Student: The target is DnrO protein from Burkholderiales.

Target sequence: MNHVPLLLSRLWRTVAVALVTALSATACSHLHGGHDHGADHGALTLNNGQKWPTDAALRQGMSSVRALVNPLPAGAAPSAEQAQRIATGVQAQVAYMVQNCKLEPKADAVLHVLIADLIKGADELGAATTRGAGLGRIHDALKQYPDYFAPSGW

Starting minibinder: QSVEEIREKMKKVGEKSFEEAYKEAEKRKPGKLDKEEKKKIFEKKFNKQLERYKEEAREAKDPEDMESFYLIGEKYKLGFIVQINLLIQ

In silico complex, binder last:
């Protein structure tokens, strides 16, 4: 058995500065892995009419994503350098949230939808022809987040 | 099983599958970062274990555990795929 806990933490830090192409988020949170959990149209759900609670890792990750894109409003045309920094940072925060969030399974499903949109936006930032759409998709995910979760300090 | 036990199992599956995929892809193409190959190997290994846990829960007639393995497992799968995207040389 490898020394997974420590190695994985160091691997994440060491490799978090990547460019990436995100994409194979084939799991683009359709929740479509052979079961119909939160079908396409209903994948973003509430907790019996109430917003889901958050944990600290979720709040930290989403706030960090917001800070990355706040200087560039939706509709702005980021430079290639800005787009690359945002795409890398967004994916790093997604990895952080997945590794550290401890939500109920149904809340995890809602987070999955938001994260898939963040990943798709980060991928779109990687090409000049889709860069504006990618920025907009990330802003849209940040706008949807407080519709389904109740983050203190948002 | 508790949600915490299922989470720990899926985290360990992801960690092991990631490490094995990293090592196997590096053996095939030493010195080259082939992220697509790493993702393919990772998904195959991860999906095999996730389906095993889901099937065990189904056989035990525990639909809550089966749903939890699925939802939590899909989250970890996505997160480790993103980590492969973040790899640098």
């Amino acid at each position: 058995m490898n020394h997974v806990p420590l190695l994985l933490s160091r691997l994440w830090r060491t490799v978090a500065v990547a460019l990436v192409t995100a994409l194979s988020a084939t799991a683009c949170s359709h929740l479509h892995g052979g079961h119909d959990h939160g079908a396409d149209h209903g994948a973003l759900t509430l907790n019996n009419g109430q917003k889901w609670p958050t944990d600290a890792a979720l709040r930290q990750g989403m706030s960090s994503v917001r800070a990355l894109v706040n200087p560039l409003p939706a509709g702005a045309a980021p430079s290639a350098e800005q787009a690359q920094r945002i795409a890398t940072g967004v994916q790093a925060q997604v990895a952080y949230m997945v590794q550290n969030c401890k939500l109920e399974p149904k809340a995890d499903a809602v987070l999955h939808v938001l994260i898939a949109d963040l990943i798709k936006g980060a991928d779109e930032l990687g090409a000049a022809t889709t860069r504006g759409a990618g920025l907009g998709r990330i802003h849209d995910a940040l706008k949807q987040y407080p519709d389904y979760f109740a983050p203190s300090g948002w | 099983q508790s949600v915490e036990e299922i989470r720990e199992k899926m985290k360990k599956v992801g960690e092991k599958s990631f490490e094995e995929a990293y090592k196997e892809a590096e053996k095939r193409k030493p010195g080259k970062l082939d992220k697509e190959e790493k993702k393919k190997i990772f998904e195959k290994k991860f999906n095999k274990q996730l389906e095993r846990y889901k099937e065990e829960a189904r056989e035990a007639k525990d639909p809550e555990d089966m749903e939890s393995f699925y939802l939590i497992g899909e989250k970890y799968k996505l997160g480790f795929i993103v980590q492969i995207n973040l790899l640098i040389q």

Tutor: Every structure and binding outcome here is predicted by computation, not measured.

Student: The first trial changes binder lysine 54 to glutamate, valine 82 to isoleucine and asparagine 85 to alanine. Lys54 grazes target Gly33, Val82 rests against target Gln91 and Ile119, and Asn85 hydrogen-bonds to that glutamine. What happens?

Tutor: Predicted affinity falls sharply, with no reliable binding position. Alanine cannot keep that hydrogen bond, and isoleucine may crowd its neighbours, but neither is tested alone. The start remains the incumbent, our best design so far, which only an improvement replaces.

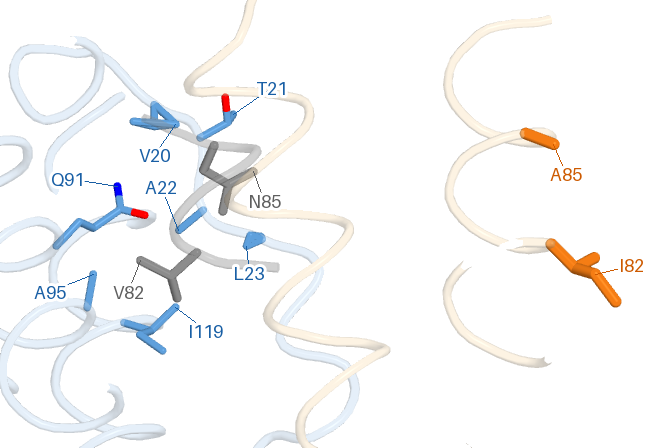
Valine 82 to isoleucine and asparagine 85 to alanine, overlaid on the earlier pose near target Gln91 and Ile119, with old side chains gray, new ones orange and target residues blue. Throughout, dashed lines are the polar contacts of just the one model drawn; the description keeps to bonds found in a majority of the models.

Student: What about lysine 39 to tyrosine and lysine 54 to leucine? The first brushes target Thr21 and Ser24, the second target Gly33.

Tutor: Predicted affinity falls. Neither replacement holds a contact, and the binder shifts. Its Gln83 gains a hydrogen bond to target Gln99, apparently too little to compensate.

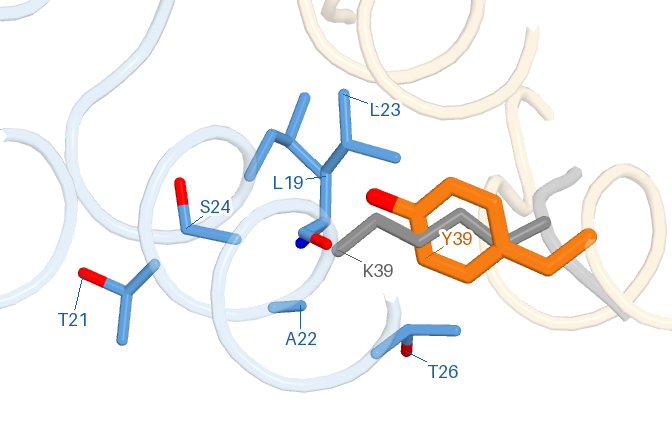
Lysine 39 to tyrosine, with target Thr21 and Ser24.

Student: Next come tyrosine 70 to alanine, lysine 75 to isoleucine and isoleucine 88 to lysine. Tyr70 skims target His32 and Gly33, and Ile88 skims target Thr14, Val15 and Val17. Lys75 lies against target Val98 and forms a salt bridge with target Asp108.

Tutor: There is a large fall in predicted affinity, and placement becomes uncertain. Lys75 is the likeliest loss: isoleucine offers carbon for the valine but no charge for the aspartate.

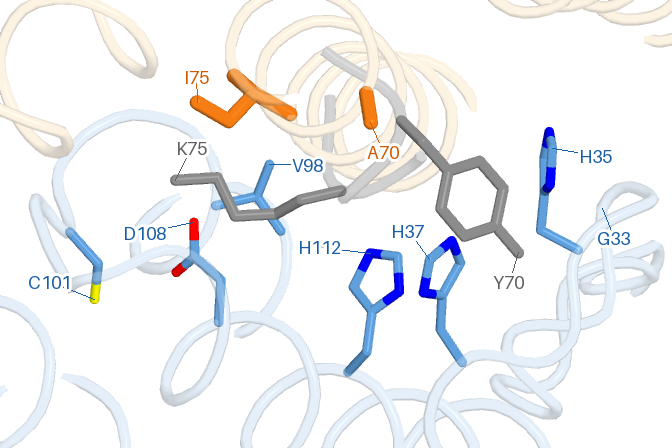
Lysine 75 to isoleucine and tyrosine 70 to alanine, overlaid on the earlier pose near target Gly33, Val98 and Asp108.

Student: And glutamate 67 to tyrosine, leucine 78 to arginine and isoleucine 88 to leucine? Glu67 meets target His37, Leu78 sits against target Ile115 and Ile119, and Ile88 has those same light contacts.

Tutor: Predicted affinity falls steeply, without a dependable pose. A long, charged arginine may fit poorly beside the isoleucines, though the other mutations could contribute.

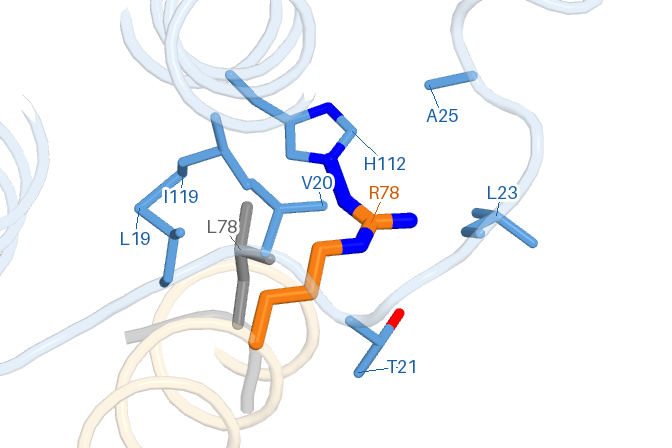
Leucine 78 to arginine, with target His112 and Ile119.

Student: Now lysine 16 to glutamate and leucine 78 to serine. Lys16 has no lasting contact, while Leu78 lies on those target isoleucines.

Tutor: Predicted affinity rises, and both mutations enter the incumbent. Ser78 hydrogen-bonds to target His112, and the binder shifts, bringing its Ser68 against target Pro105. A small hydroxyl side chain plausibly allows a better seating, although Glu16, still without a contact, may also help.

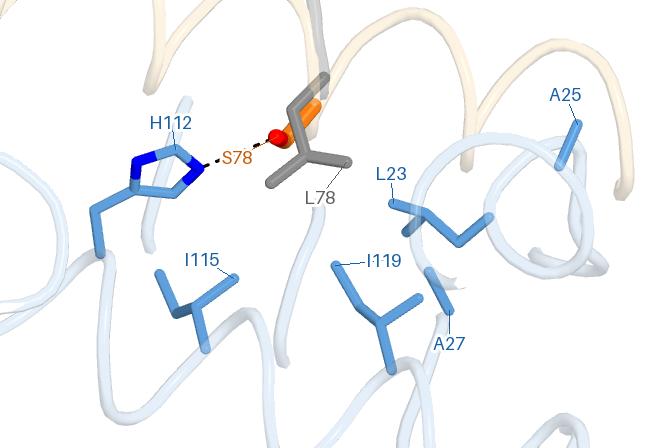
Leucine 78 to serine, with target His112, Ile115 and Ile119.

Student: From that incumbent, what about glutamate 43 to valine and leucine 86 to asparagine? Glu43 has no stable partner, and Leu86 leans on target Gln91 and Ala92.

Tutor: Predicted affinity falls a long way. The binder moves, Val43 finds no partner, and Asn86 only grazes target Ala16 and Gln91. The polar amide probably cannot replace leucine's nonpolar packing.

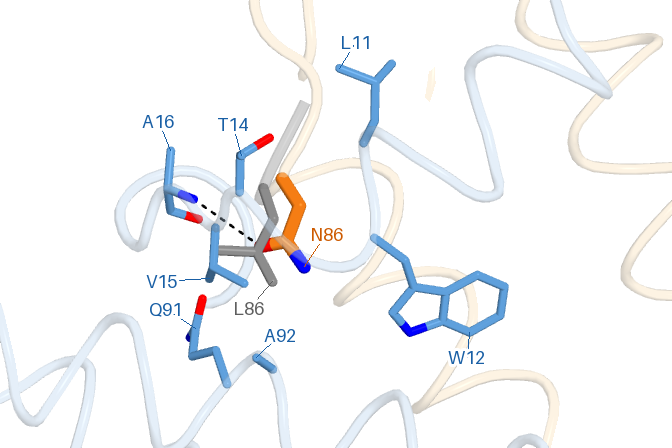
Leucine 86 to asparagine, with target Ala16, Gln91 and Ala92.

Student: Then phenylalanine 80 to isoleucine and valine 82 to leucine? Phe80 brushes target Gln99, and Val82 sits against target Gln91 and Ile119.

Tutor: The fall in predicted affinity is large, with no trustworthy pose. Both positions stay hydrophobic, so shape may be what matters.

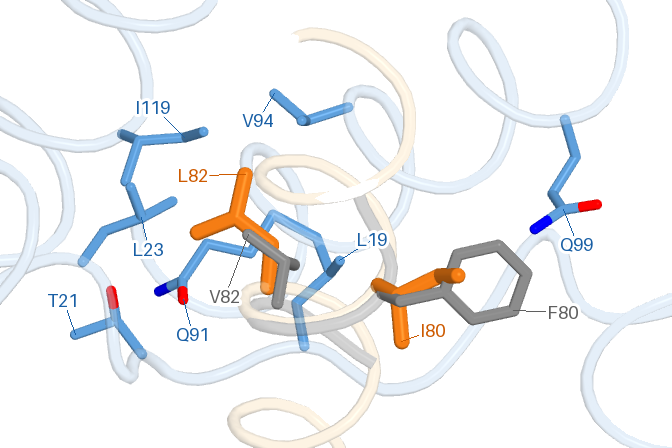
Valine 82 to leucine and phenylalanine 80 to isoleucine, overlaid on the earlier pose near target Gln91, Gln99 and Ile119.

Student: Consider valine 82 to threonine and asparagine 85 to aspartate. Val82 has the same partners, while Asn85 now just skims target Gln91.

Tutor: Predicted affinity falls heavily, and no position is convincing. Both swaps preserve size, which points to chemistry: a hydroxyl near target Ile119, or a new negative charge.

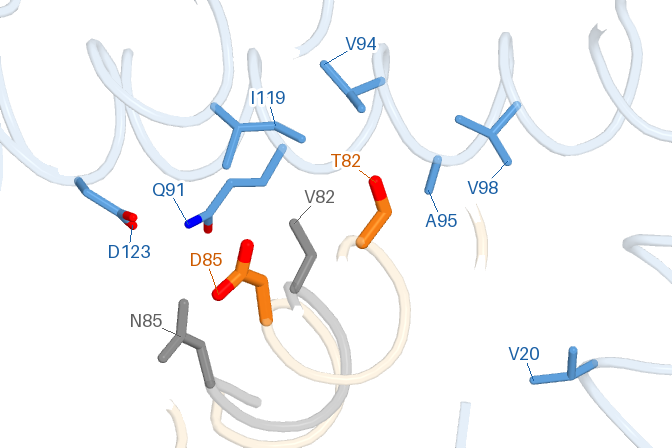
Valine 82 to threonine and asparagine 85 to aspartate, with target Gln91, Ile119 and Asp123.

Student: How about glutamate 4 to aspartate, lysine 11 to phenylalanine and phenylalanine 80 to alanine? Glu4 lightly touches target Lys102, and the other two brush target Gln99.

Tutor: Predicted affinity falls sharply, and the binder has no clear placement. Such faint contacts don't explain why.

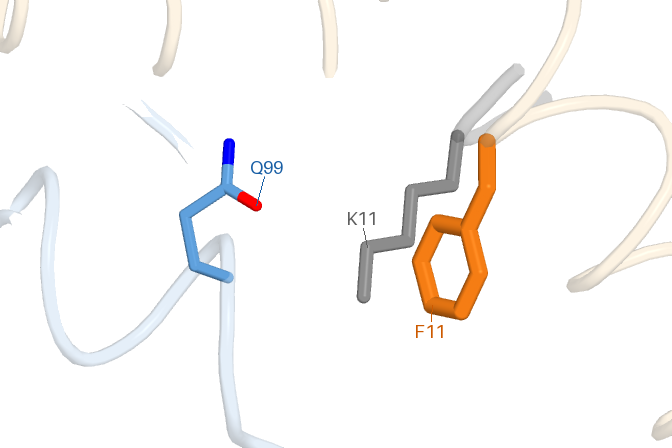
Lysine 11 to phenylalanine, overlaid on the earlier pose near target Gln99.

Student: Next are arginine 7 to tyrosine and isoleucine 81 to arginine. Arg7 lies along target Lys102 and hydrogen-bonds to the backbone of target Leu103. Ile81 has no regular contact.

Tutor: A steep fall in predicted affinity follows, with no reliable pose. A rigid tyrosine probably cannot reproduce arginine's flexible reach to that loop, though Arg81 may do harm too.

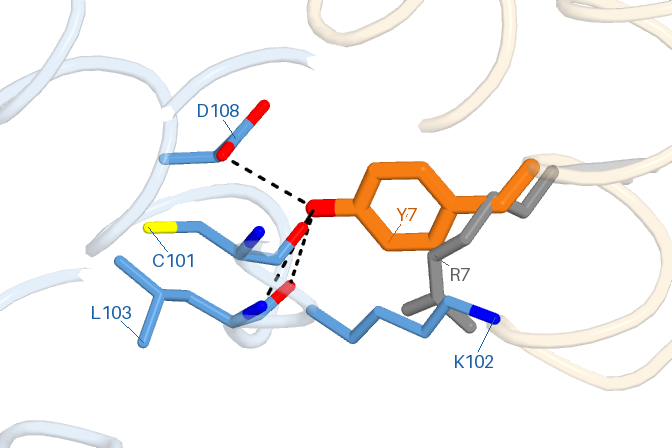
Arginine 7 to tyrosine, with target Lys102 and Leu103.

Student: What of valine 3 to isoleucine, glutamate 74 to threonine and glycine 79 to tyrosine? Val3 rests on target Pro105, Glu74 grazes target His112, and Gly79 skims target Ala95 and Val98.

Tutor: Predicted affinity falls greatly, leaving placement unresolved. Where even glycine reaches the target helix, a tyrosine ring may have no room.

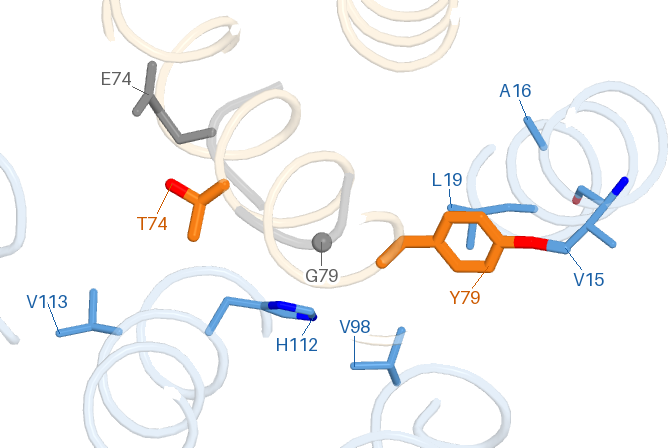
Glycine 79 to tyrosine and glutamate 74 to threonine, with target Val98 and His112.

Student: And tyrosine 22 to valine, tyrosine 70 to phenylalanine and asparagine 85 to tyrosine? Tyr22 has no lasting contact, Tyr70 brushes target Asp36, and Asn85 brushes target Gln91.

Tutor: Predicted affinity falls far, with no credible pose. Position 85 may prefer its compact, neutral amide, or losing Tyr22 may disturb the binder's fold.

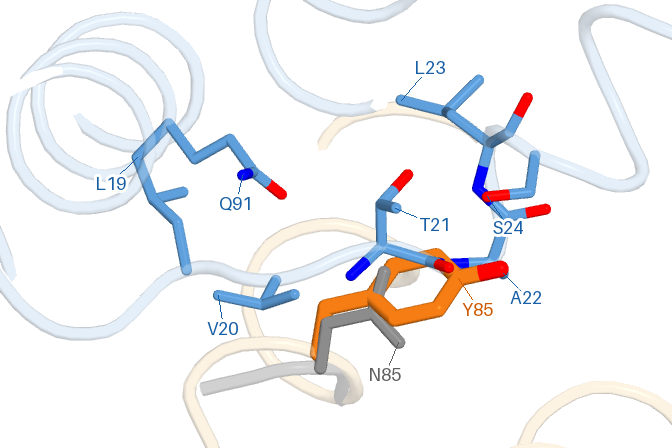
Asparagine 85 to tyrosine, overlaid on the earlier pose near target Leu23 and Gln91.

Student: Take asparagine 85 to aspartate with leucine 87 to glutamate. Asn85 grazes target Gln91, and Leu87 has no stable partner.

Tutor: Predicted affinity falls steeply. Asp85 still grazes that glutamine and Glu87 finds no partner, but the binder shifts and its Gln83 leaves target Ala95. Both trials with Asp85 fare badly, suggesting that negative charge is unwelcome here.

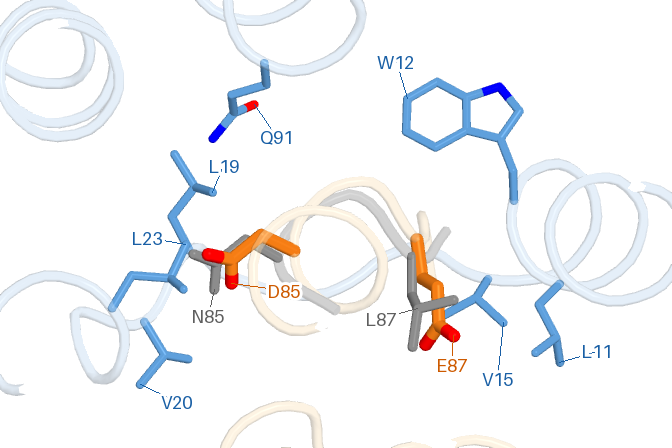
Asparagine 85 to aspartate and leucine 87 to glutamate, with target Trp12, Val15 and Gln91.

Student: Then lysine 39 to glutamine and phenylalanine 80 to tyrosine? Lys39 now holds no contact, and Phe80 skims target Gln99.

Tutor: There is a sharp fall in predicted affinity, and no dependable placement. Position 80 may need a large, wholly nonpolar ring, since isoleucine, alanine and tyrosine all appear in losing variants.

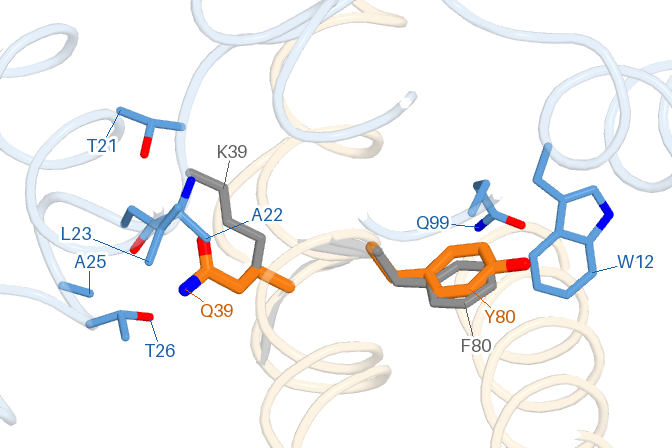
Lysine 39 to glutamine and phenylalanine 80 to tyrosine, overlaid on the earlier pose near target Trp12, Thr21 and Gln99.

Student: What about glutamate 15 to glutamine, glutamate 36 to leucine and leucine 86 to isoleucine? Only Leu86 has steady contacts, with target Gln91 and Ala92.

Tutor: Predicted affinity falls heavily, and the pose is uncertain. Together with the asparagine result, this hints that leucine's shape matters as well as its hydrophobicity.

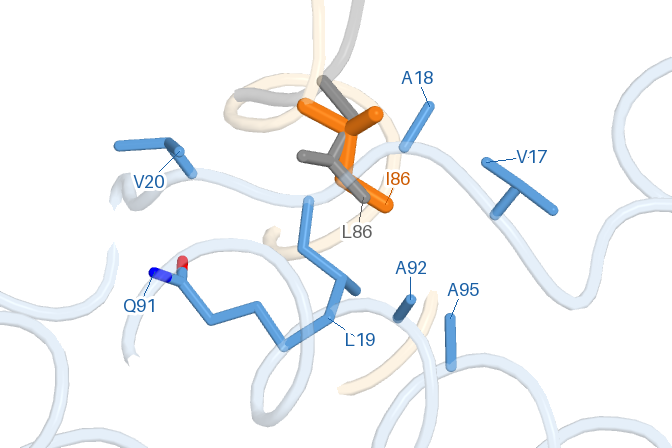
Leucine 86 to isoleucine, overlaid on the earlier pose near target Gln91 and Ala92.

Student: Now phenylalanine 69 to tyrosine and tyrosine 76 to phenylalanine. Phe69 has no regular partner, and Tyr76 lies against target Val98.

Tutor: Predicted affinity rises, and both join the incumbent. The binder shifts, with Phe76 still on that valine and Tyr69 without a contact. Shedding a hydroxyl may suit the nonpolar valine, but either mutation could be responsible.

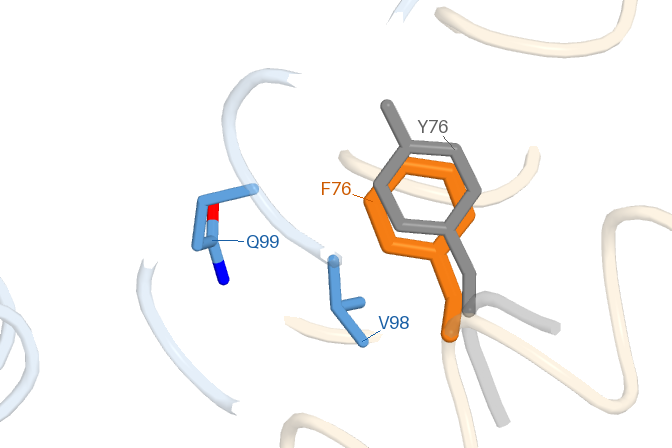
Tyrosine 76 to phenylalanine, with target Val98 and Gln99.

Student: And lysine 27 to glutamate, lysine 38 to phenylalanine and phenylalanine 46 to tyrosine? None touches the target consistently.

Tutor: Predicted affinity rises, so all three are kept. The pose moves, yet none gains a steady contact, so the contacts leave this improvement unexplained.

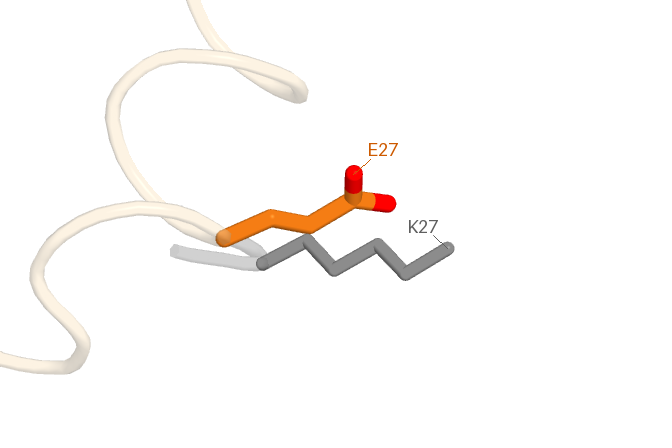
Lysine 27 to glutamate, with no target residue close enough to draw.

Student: Which design is best overall?

Tutor: This last one, with a confidently modelled interface and predicted affinity far above the start. It carries Glu16, Glu27, Phe38, Tyr46, Tyr69, Phe76 and Ser78.

Final sequence: QSVEEIREKMKKVGEESFEEAYKEAEERKPGKLDKEEFKKIFEKKYNKQLERYKEEAREAKDPEDMESYYLIGEKFKSGFIVQINLLIQ

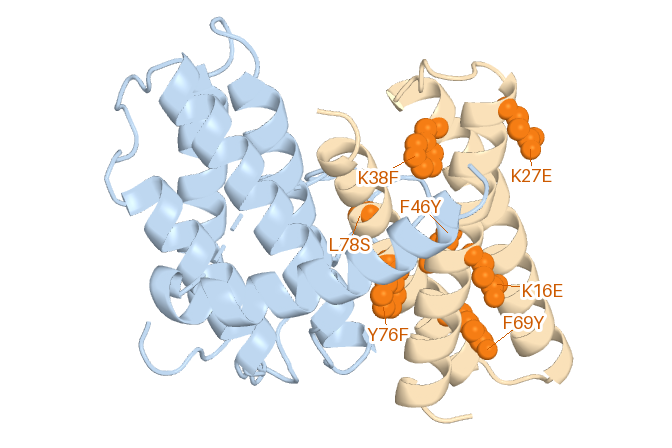
The whole final complex, with the target pale blue, the binder pale orange and side chains that differ from the start as orange spheres.

Student: What does this target want from a binder?

Tutor: The predictions favor a binder helix presenting a positive Lys75 to target Asp108, a nonpolar Phe76 to target Val98 and a small, hydrogen-bonding Ser78 to target His112. Further along, they favor a compact Val82 against target Gln91 and Ile119, with a neutral Asn85 and a nonpolar Leu86 at that glutamine.

Binder Val3, Ser68 and Leu71 gather around target Pro105, while Arg7 bonds to the backbone of target Leu103. The target's hydrophobic Val4, Leu8 and Trp12 take ringed or aliphatic partners: binder Phe18, Tyr22, Phe80 and Leu87.

The predictions argue against removing binder Arg7 or Lys75, adding bulk at 79, putting arginine at 78 or acids at 85 and 87, and making even conservative swaps at 80, 82 and 86. Each warning is an inference, because no mutation is tested alone.